# Editing a minibinder against a Maricaulis hemerythrin domain

Target, a hemerythrin HHE cation binding domain-containing protein from Maricaulis: MFQDVDAFDHDEQALFSALDTALQDGLASPTGRSAYHRAMAALDQLVEDREERLYSPLAADPLTRDYISRLDGQIHGVSGRIDILRTHIELGLMSASENHADLDASLLRLVRQLRARFRREAVLIPVYAGWLDRSANLTEAAL

Starting binder, 64 residues: QFEDALKLLWFLLYILLDLLEEADEEGDDDDDEELEEIGKKMLYFARLLAELFRQESREERERR

In silico complex, binder last:
């Protein structure tokens, strides 16, 4: 049973819905800024949940951990760029500056980096489902 | 052999991951068609990996 797989997909949809609102309304507007902050809170929760429920189990198994480390290396680079873009946007939002066009461009780049991250993570979800089924079947055979 | 098939499928996925990284670095992410096709191939091989895991557990049970 893969209820966790469906939850991964729902979390992504909620995140990108908020990001689309932030892009549409813009960071000069209160609704755009509110949507951005909702999106970043959703992102923080999604990353924590995926580390605990997706990466950690696969990293613990000798059959999968070496393969996961290569994927995790690419995701680490994308995550660094995401952190830089978030920092830039948030410092700009604290500034008295009115150059919100630069912040909106940075938000678009942030969205593109998040899509790059999730294109890579999408590989893990079916692999996790098959790995979980194998683990459950072997446990039942041993009992 | 399960371990040989596992290594081959992961190797093919790594090739696709490298192509995906190169497409992302071109800075022309507006061409979603290329990124989508790479993503579809990655998902196809990921699903083969999933089936490989399921097949292995069935064969292991039969050996016991």
């Amino acid at each position: 049973m893969f209820q966790d797989v469906d939850a991964f997909d729902h979390d992504e949809q909620a995140l990108f819905s908020a990001l689309d609102t932030a892009l549409q309304d813009g960071l000069a507007s209160p609704t755009g800024r509110s949507a951005y902050h909702r999106a970043m809170a959703a992102l923080d929760q999604l990353v924590e949940d995926r580390e605990e429920r997706l990466y950690s189990p696969l990293a613990a198994d000798p059959l999968t951990r070496d393969y996961i480390s290569r994927l995790d290396g690419q995701i680490h680079g994308v995550s660094g760029r995401i952190d830089i873009l978030r920092t830039h946007i948030e410092l700009g939002l604290m500034s008295a500056s009115e150059n919100h066009a630069d912040l909106d461009a940075s938000l678009l780049r942030l969205v593109r980096q998040l899509r790059a991250r999730f294109r890579r993570e999408a590989v893990l979800i079916p692999v996790y489902a098959g790995w979980l089924d194998r683990s459950a079947n072997l446990t039942e055979a041993a009992l | 052999q399960f371990e040989d098939a596992l290594k081959l499928l992961w190797f093919l996925l790594y090739i696709l991951l490298d192509l995906l990284e190169e497409a992302d670095e071109e800075g022309d992410d507006d061409d979603d068609e290329e990124l989508e096709e790479i993503g579809k191939k990655m998902l196809y091989f990921a699903r083969l990996l999933a089936e490989l895991f399921r097949q292995e557990s069935r064969e292991e049970r039969e050996r016991r």

The binder began with two helices laid across a largely helical site. Its first helix ran from target Leu63 and Tyr67 past Arg70 and Gln74 to Arg119 and Arg120. Its second followed the target from Arg119 through Val123 and Trp131 to Ala141.

All structures and binding outcomes here were computed, not measured. Each trial was compared with the parent, the best design up to that point.

## L6Q+L17I+L20A

In the first helix, binder Leu6 touched target Tyr67, Leu17 touched target Leu71 and Gln74, and Leu20 lay against target Arg119 and Arg120. The edited binder was predicted to bind more weakly than the parent. It could not be placed reliably on the target. Making one leucine polar, reshaping another and shortening a third may have eroded the helix's nonpolar face.

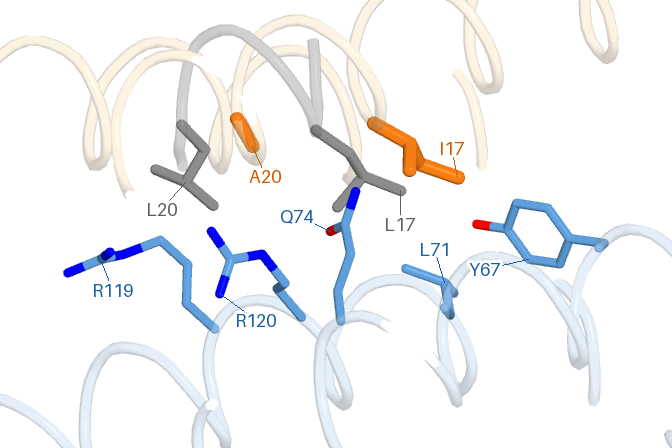
L17I and L20A near target Tyr67, Leu71, Gln74, Arg119 and Arg120, with old side chains gray, new ones orange and target residues blue. Only one of the repeated predictions is pictured each time, with dashes for its possible hydrogen bonds; the discussion ignores those that don't recur across predictions.

## F53K+R54Y+S57K

In the second helix, binder Phe53 rested on target Gly130, Trp131 and Arg134. Binder Arg54 formed a salt bridge with target Asp133, and Ser57 hydrogen-bonded to target Asn137. Introducing these edits lowered predicted binding. No dependable pose emerged. Two lysines near target Arg134, one replacing a nonpolar ring, plausibly brought repulsion and poorer packing.

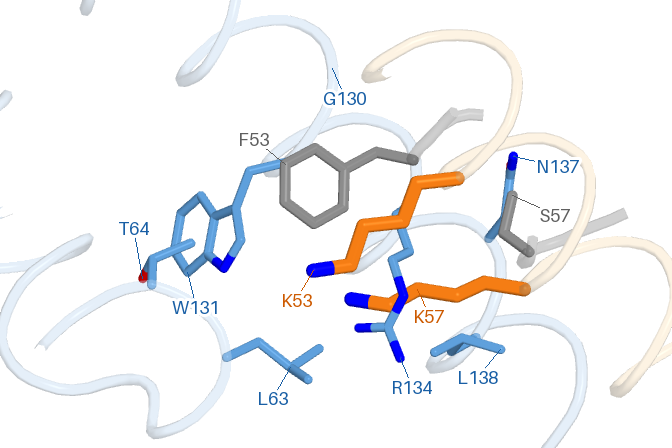
F53K and S57K, overlaid on the parent's pose, near target Gly130, Trp131, Arg134 and Asn137.

## D30Y

Binder Asp30, in the loop between the helices, had no consistent target contact. Relative to the parent, D30Y was predicted to bind better, and it was kept. Tyr30 only grazed target Arg112, while binder Asp24 traded a salt bridge with target Arg119 for one with Arg81. Removing a charge from this very acidic loop may have changed how it settled.

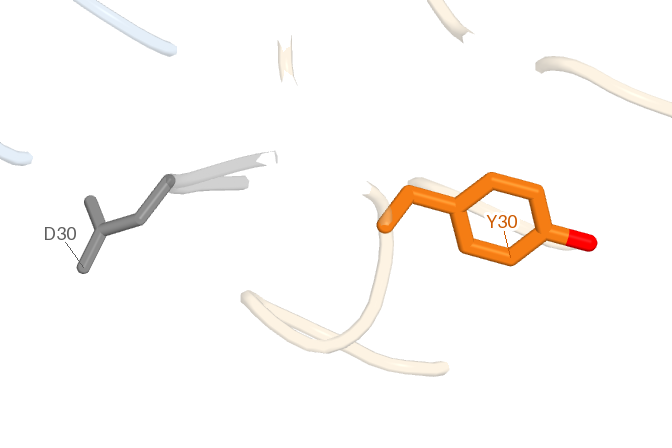
D30Y, with the old binder overlaid on the new pose and no target residue close enough to draw.

## F2L+L43I

Binder Phe2 lay on target Leu63, and binder Leu43 on target Ala122. The variant was a weaker predicted binder than the parent. Ile43 still reached Ala122, but Leu2 had no lasting contact, and binder Leu6 left target Tyr67. Losing the ring may have loosened this end of the helix, though neither edit was tested alone.

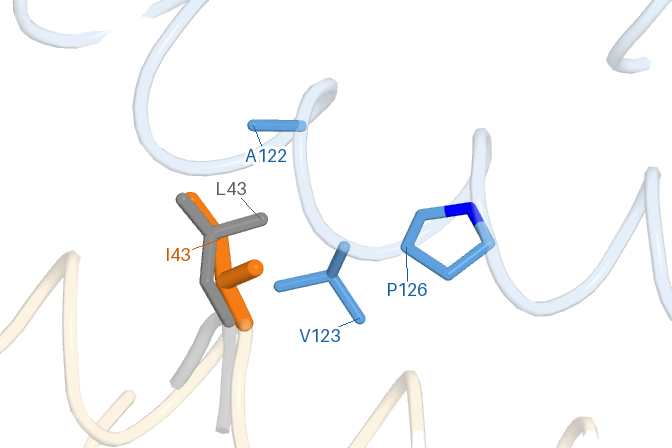
L43I near target Ala122, Val123 and Pro126.

## W10Y

Binder Trp10 sat against target Tyr67, Ile68 and Val127. Predicted binding was enhanced by W10Y, which joined the parent. Tyr10 packed on target Leu63 and Tyr67 and hydrogen-bonded to the Leu63 backbone. Binder Leu13 and Leu17 gained contact with Tyr67 while leaving target Val123 and Leu71, respectively. The smaller side chain probably let the helix reseat around Tyr67, perhaps helped by the new hydrogen bond.

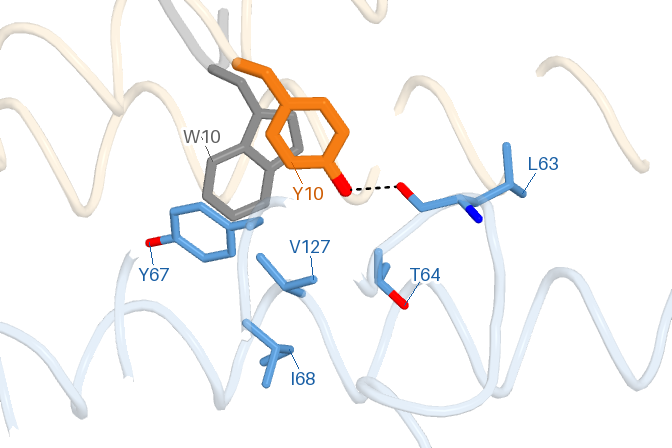
W10Y near target Leu63, Tyr67, Ile68 and Val127.

## D18N

Binder Asp18 formed a salt bridge with target Arg70. With D18N applied, predicted binding stayed about flat, and the parent was retained. Asn18 hydrogen-bonded to the same arginine, suggesting that a neutral polar partner could stand in for the charge.

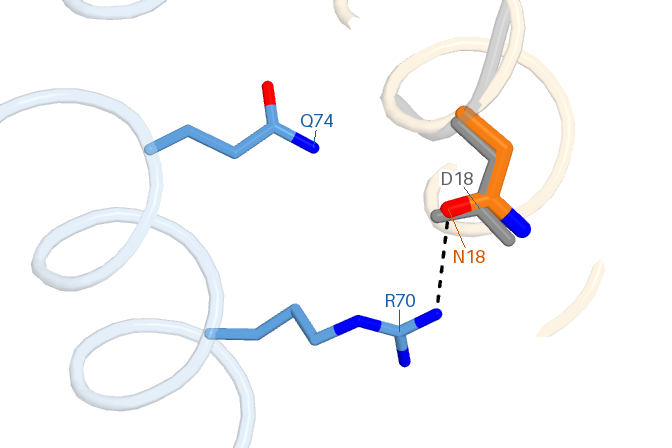
D18N near target Arg70 and Gln74.

## F53M+S57G

Binder Phe53 touched target Thr64, Gly130, Trp131 and Arg134. Binder Ser57 touched target Arg134 and Leu138 and hydrogen-bonded to Asn137. This binder was computed to bind more strongly than the parent and replaced it.

Met53 exchanged target Thr64 for Leu63 and kept the other partners. Gly57 barely reached the target, and binder Arg54 lost its salt bridge with target Asp133. Flexible methionine and tiny glycine may have allowed a better fit, but their contributions were not separated.

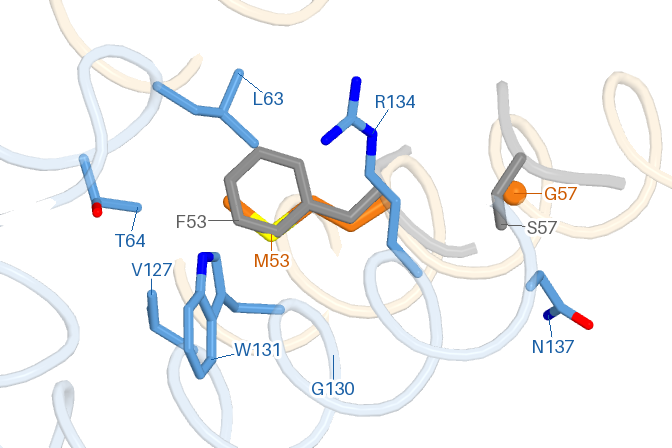
F53M and S57G near target Leu63, Gly130, Trp131, Arg134 and Asn137.

## E21R

Binder Glu21 leaned on target Gln74. Introducing E21R left predicted binding about intact, and the edit was not adopted. Arg21 kept that contact. Binder Asp18 lost its salt bridge with target Arg70, while binder Arg54 regained one with target Asp133. The charge at position 21 seemed to matter little.

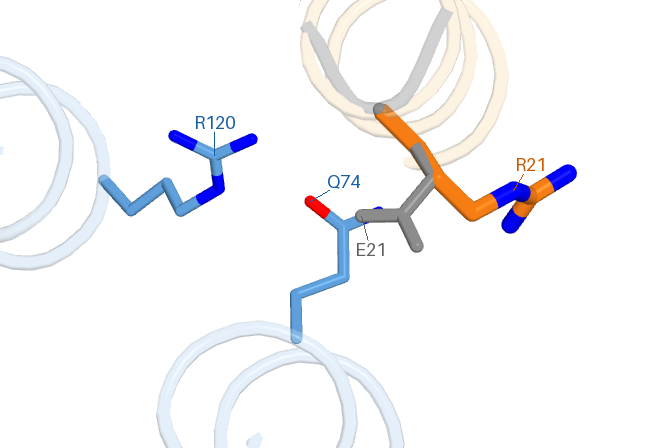
E21R near target Gln74 and Arg120.

## M53P

Binder Met53 nestled among target Leu63, Gly130, Trp131 and Arg134. Relative to the parent, M53P was expected to bind far worse. The complex had no reliable pose. Proline lacks the backbone NH that a helix needs, so it probably distorted the second helix as well as removing methionine's reach.

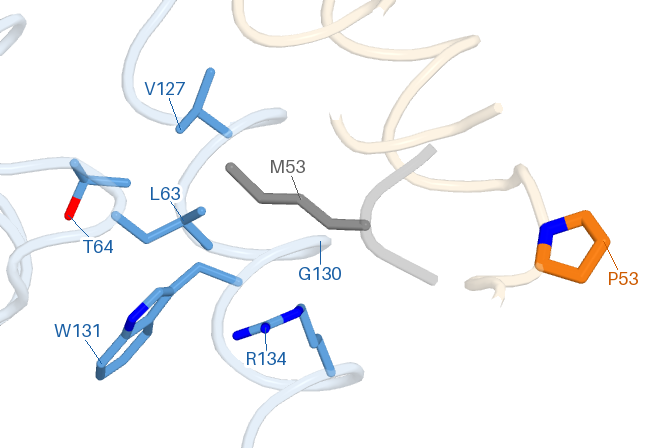
M53P, overlaid on the parent's pose, near target Leu63, Gly130, Trp131 and Arg134.

## L13F+E21K+M42G

Binder Leu13, Glu21 and Met42 touched target Tyr67, Gln74 and Val123, respectively. Set against the parent, this variant was a far weaker predicted binder. Phe13 reached both Tyr67 and Val123, and Lys21 stayed on Gln74, but Gly42 hardly touched Val123. Glycine may have left a cavity and weakened the helix, or Phe13 may have crowded the interface. Charge reversal was a less likely cause, given E21R.

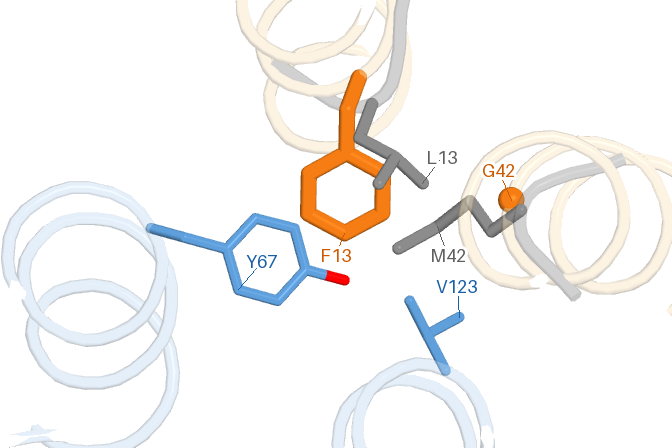
L13F and M42G near target Tyr67 and Val123.

## Y14D

Binder Tyr14 packed against target Tyr67 and Arg70 and hydrogen-bonded to the Tyr67 backbone. Predicted binding was greatly diminished by Y14D. Asp14 gained a salt bridge with Arg70 but lost Tyr67 altogether. Binder Leu20 and Leu43 also left target Arg119 and Ala122, respectively. In this parent, the ion pair apparently could not make up for the lost packing.

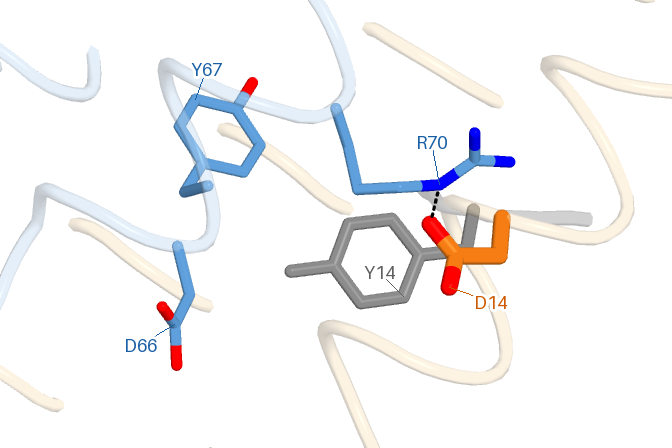
Y14D near target Asp66, Tyr67 and Arg70.

## E21Q+L35W+L43I

Binder Glu21 touched target Gln74, Leu35 touched target Arg119 through both side chain and backbone, and Leu43 touched target Ala122 and Val123. With these edits, predicted binding went down. Packing partners were preserved, and Gln21 added a hydrogen bond to target Arg120, but binder positions 20 and 35 lost their backbone hydrogen bonds to Arg120 and Arg119. Bulky Trp35 may have shifted this region, although Ile43 could also have been responsible.

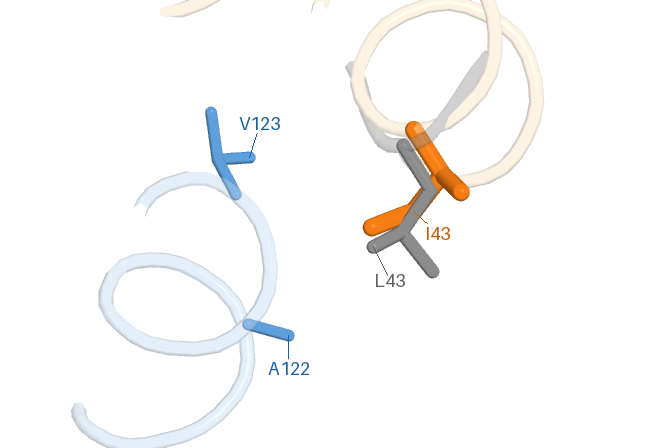
L43I near target Ala122 and Val123.

## E21V

The parent still had Glu21 against target Gln74. The E21V binder was predicted to bind about as strongly, so the parent stayed. Val21 touched target Gln74 and Arg120. Binder Asp24 and Glu25 gained salt bridges with target Arg119 and Arg120, perhaps balancing the backbone hydrogen bonds lost by binder Leu17 and Leu20.

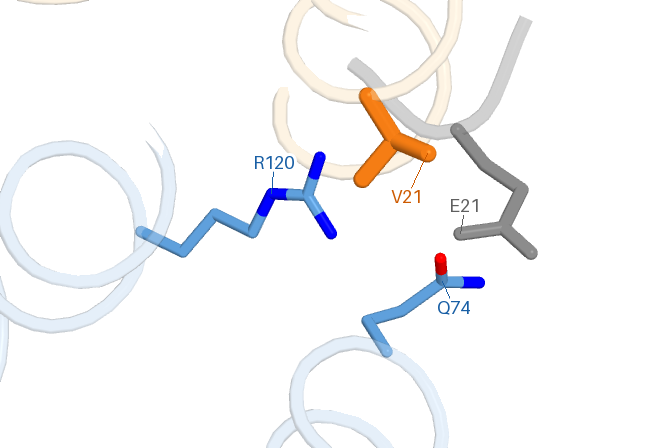
E21V near target Gln74 and Arg120.

## Y10L+Y14D

Binder Tyr10 and Tyr14 both packed on target Tyr67 and hydrogen-bonded to the target backbone, at Leu63 and Tyr67 respectively. Introducing both edits left predicted binding roughly unchanged, and they were not kept.

Both hydrogen bonds disappeared, yet Leu10 and Asp14 each touched Tyr67, and Asp14 paired with target Arg70. Y10L thus offset the large predicted cost of Y14D alone, possibly because the smaller leucine let Asp14 stay against Tyr67.

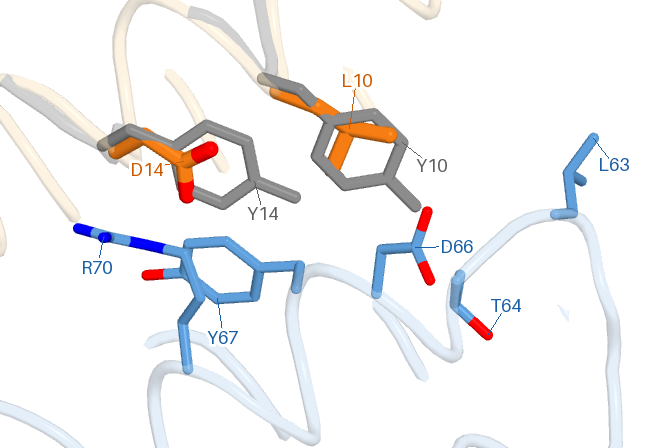
Y10L and Y14D near target Leu63, Tyr67 and Arg70.

## A46V+R54E

Binder Ala46 faced target Val123, and binder Arg54 lay along target Gly130 and Asp133. Relative to the parent, the pair was predicted to bind far worse. No trustworthy placement was found. Branched valine may have been too large for alanine's space, and Glu54 may have been repelled by Asp133. Either could account for the drop.

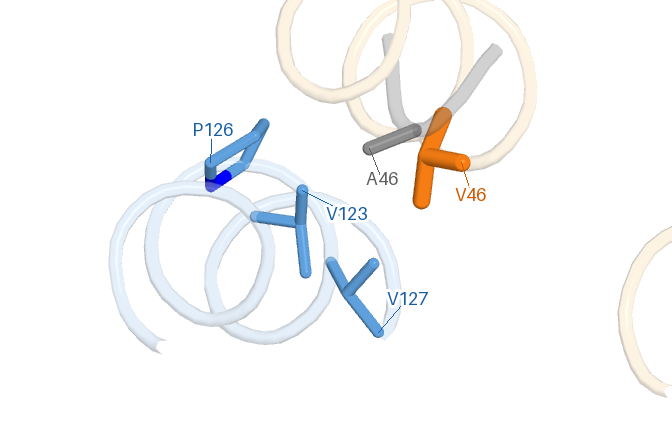
A46V, overlaid on the parent's pose, near target Val123, Pro126 and Val127.

## L35M+E60T

Binder Leu35 packed on target Arg119 and made a backbone hydrogen bond to it, while binder Glu60 touched target Leu138. This variant was a stronger predicted binder and became the parent. Met35 and Thr60 kept the same partners, and binder Leu43 lost target Val123, so the contacts did not explain the gain.

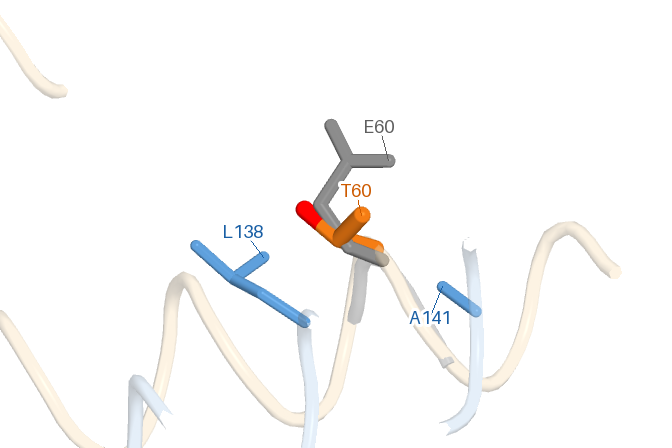
E60T near target Leu138 and Ala141.

## L20T+E21D+G57M

Binder Leu20 lay on target Arg119 and Arg120, Glu21 touched target Gln74, and Gly57 skimmed target Arg134 and Asn137. Predicted binding was sharply diminished by these edits. The binder's position became uncertain. Threonine may have covered the arginines' nonpolar stems poorly, and methionine may have crowded position 57. Earlier variants with a smaller residue at 20 or a long one at 57 had also fared poorly, always alongside other edits.

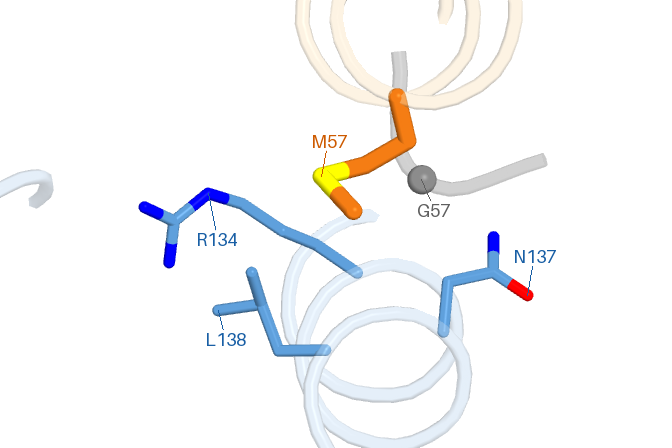
G57M near target Arg134, Asn137 and Leu138.

## E36D+L43V+R64S

Binder Glu36 brushed target Arg119, and Leu43 touched target Ala122. The binder's terminal Arg64 packed on target Ala141 and hydrogen-bonded to its backbone. With these edits, predicted binding went up, and all were kept.

Asp36 formed a salt bridge with Arg119, while Val43 and Ser64 kept their packing partners. The hydrogen bonds at binder positions 35 and 64 were lost, but binder Leu17 added contacts with target Arg70 and Leu71. The salt bridge and repacking plausibly helped, though no edit was isolated.

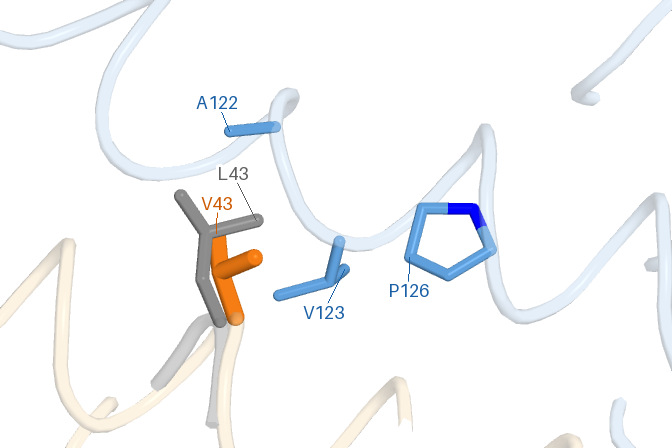
L43V near target Ala122, Val123 and Pro126.

## The final design

The best design carried W10Y+D30Y+L35M+E36D+L43V+F53M+S57G+E60T+R64S. It had a confidently modelled interface and was predicted to bind far better than the starting binder.

Final sequence: QFEDALKLLYFLLYILLDLLEEADEEGDDYDDEEMDEIGKKMVYFARLLAELMRQEGRETRERS

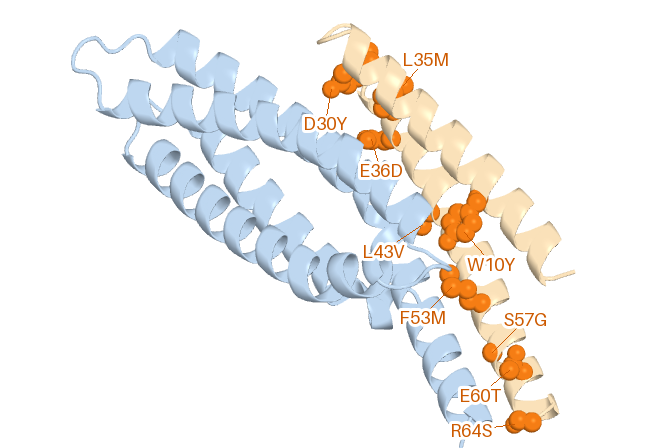
The final complex, with the target pale blue, the binder pale orange and side chains that differ from the start as orange spheres.

## What this target wants from a binder

The predictions favored a first helix packed around target Tyr67 through binder positions 10, 13, 14 and 17. Tyrosine beat tryptophan at 10, and Tyr14 gave way to aspartate without predicted loss only alongside Leu10. The best design kept Phe2 on target Leu63 and Leu20 on target Arg119 and Arg120. Binder position 18 accepted aspartate or asparagine, and 21 tolerated acidic, basic or nonpolar side chains.

Near the binder's loop, the favored design set Asp24, Asp28, Asp32 and Asp36 against the target's arginines 81, 109, 112, 119 and 120, with binder Tyr30 on Arg112. Along the second helix, it placed nonpolar Met35, Met42, Val43 and Ala46 against target Arg119, Ala122 and Val123. Binder Met53 reached target Trp131, with a small residue at 57.

The predictions argued most directly against proline at binder position 53 and Y14D alone. On weaker evidence from combined edits, they also disfavored shrinking positions 2, 20 or 42, enlarging 46 or 57, and placing like charges opposite target Asp133 or Arg134.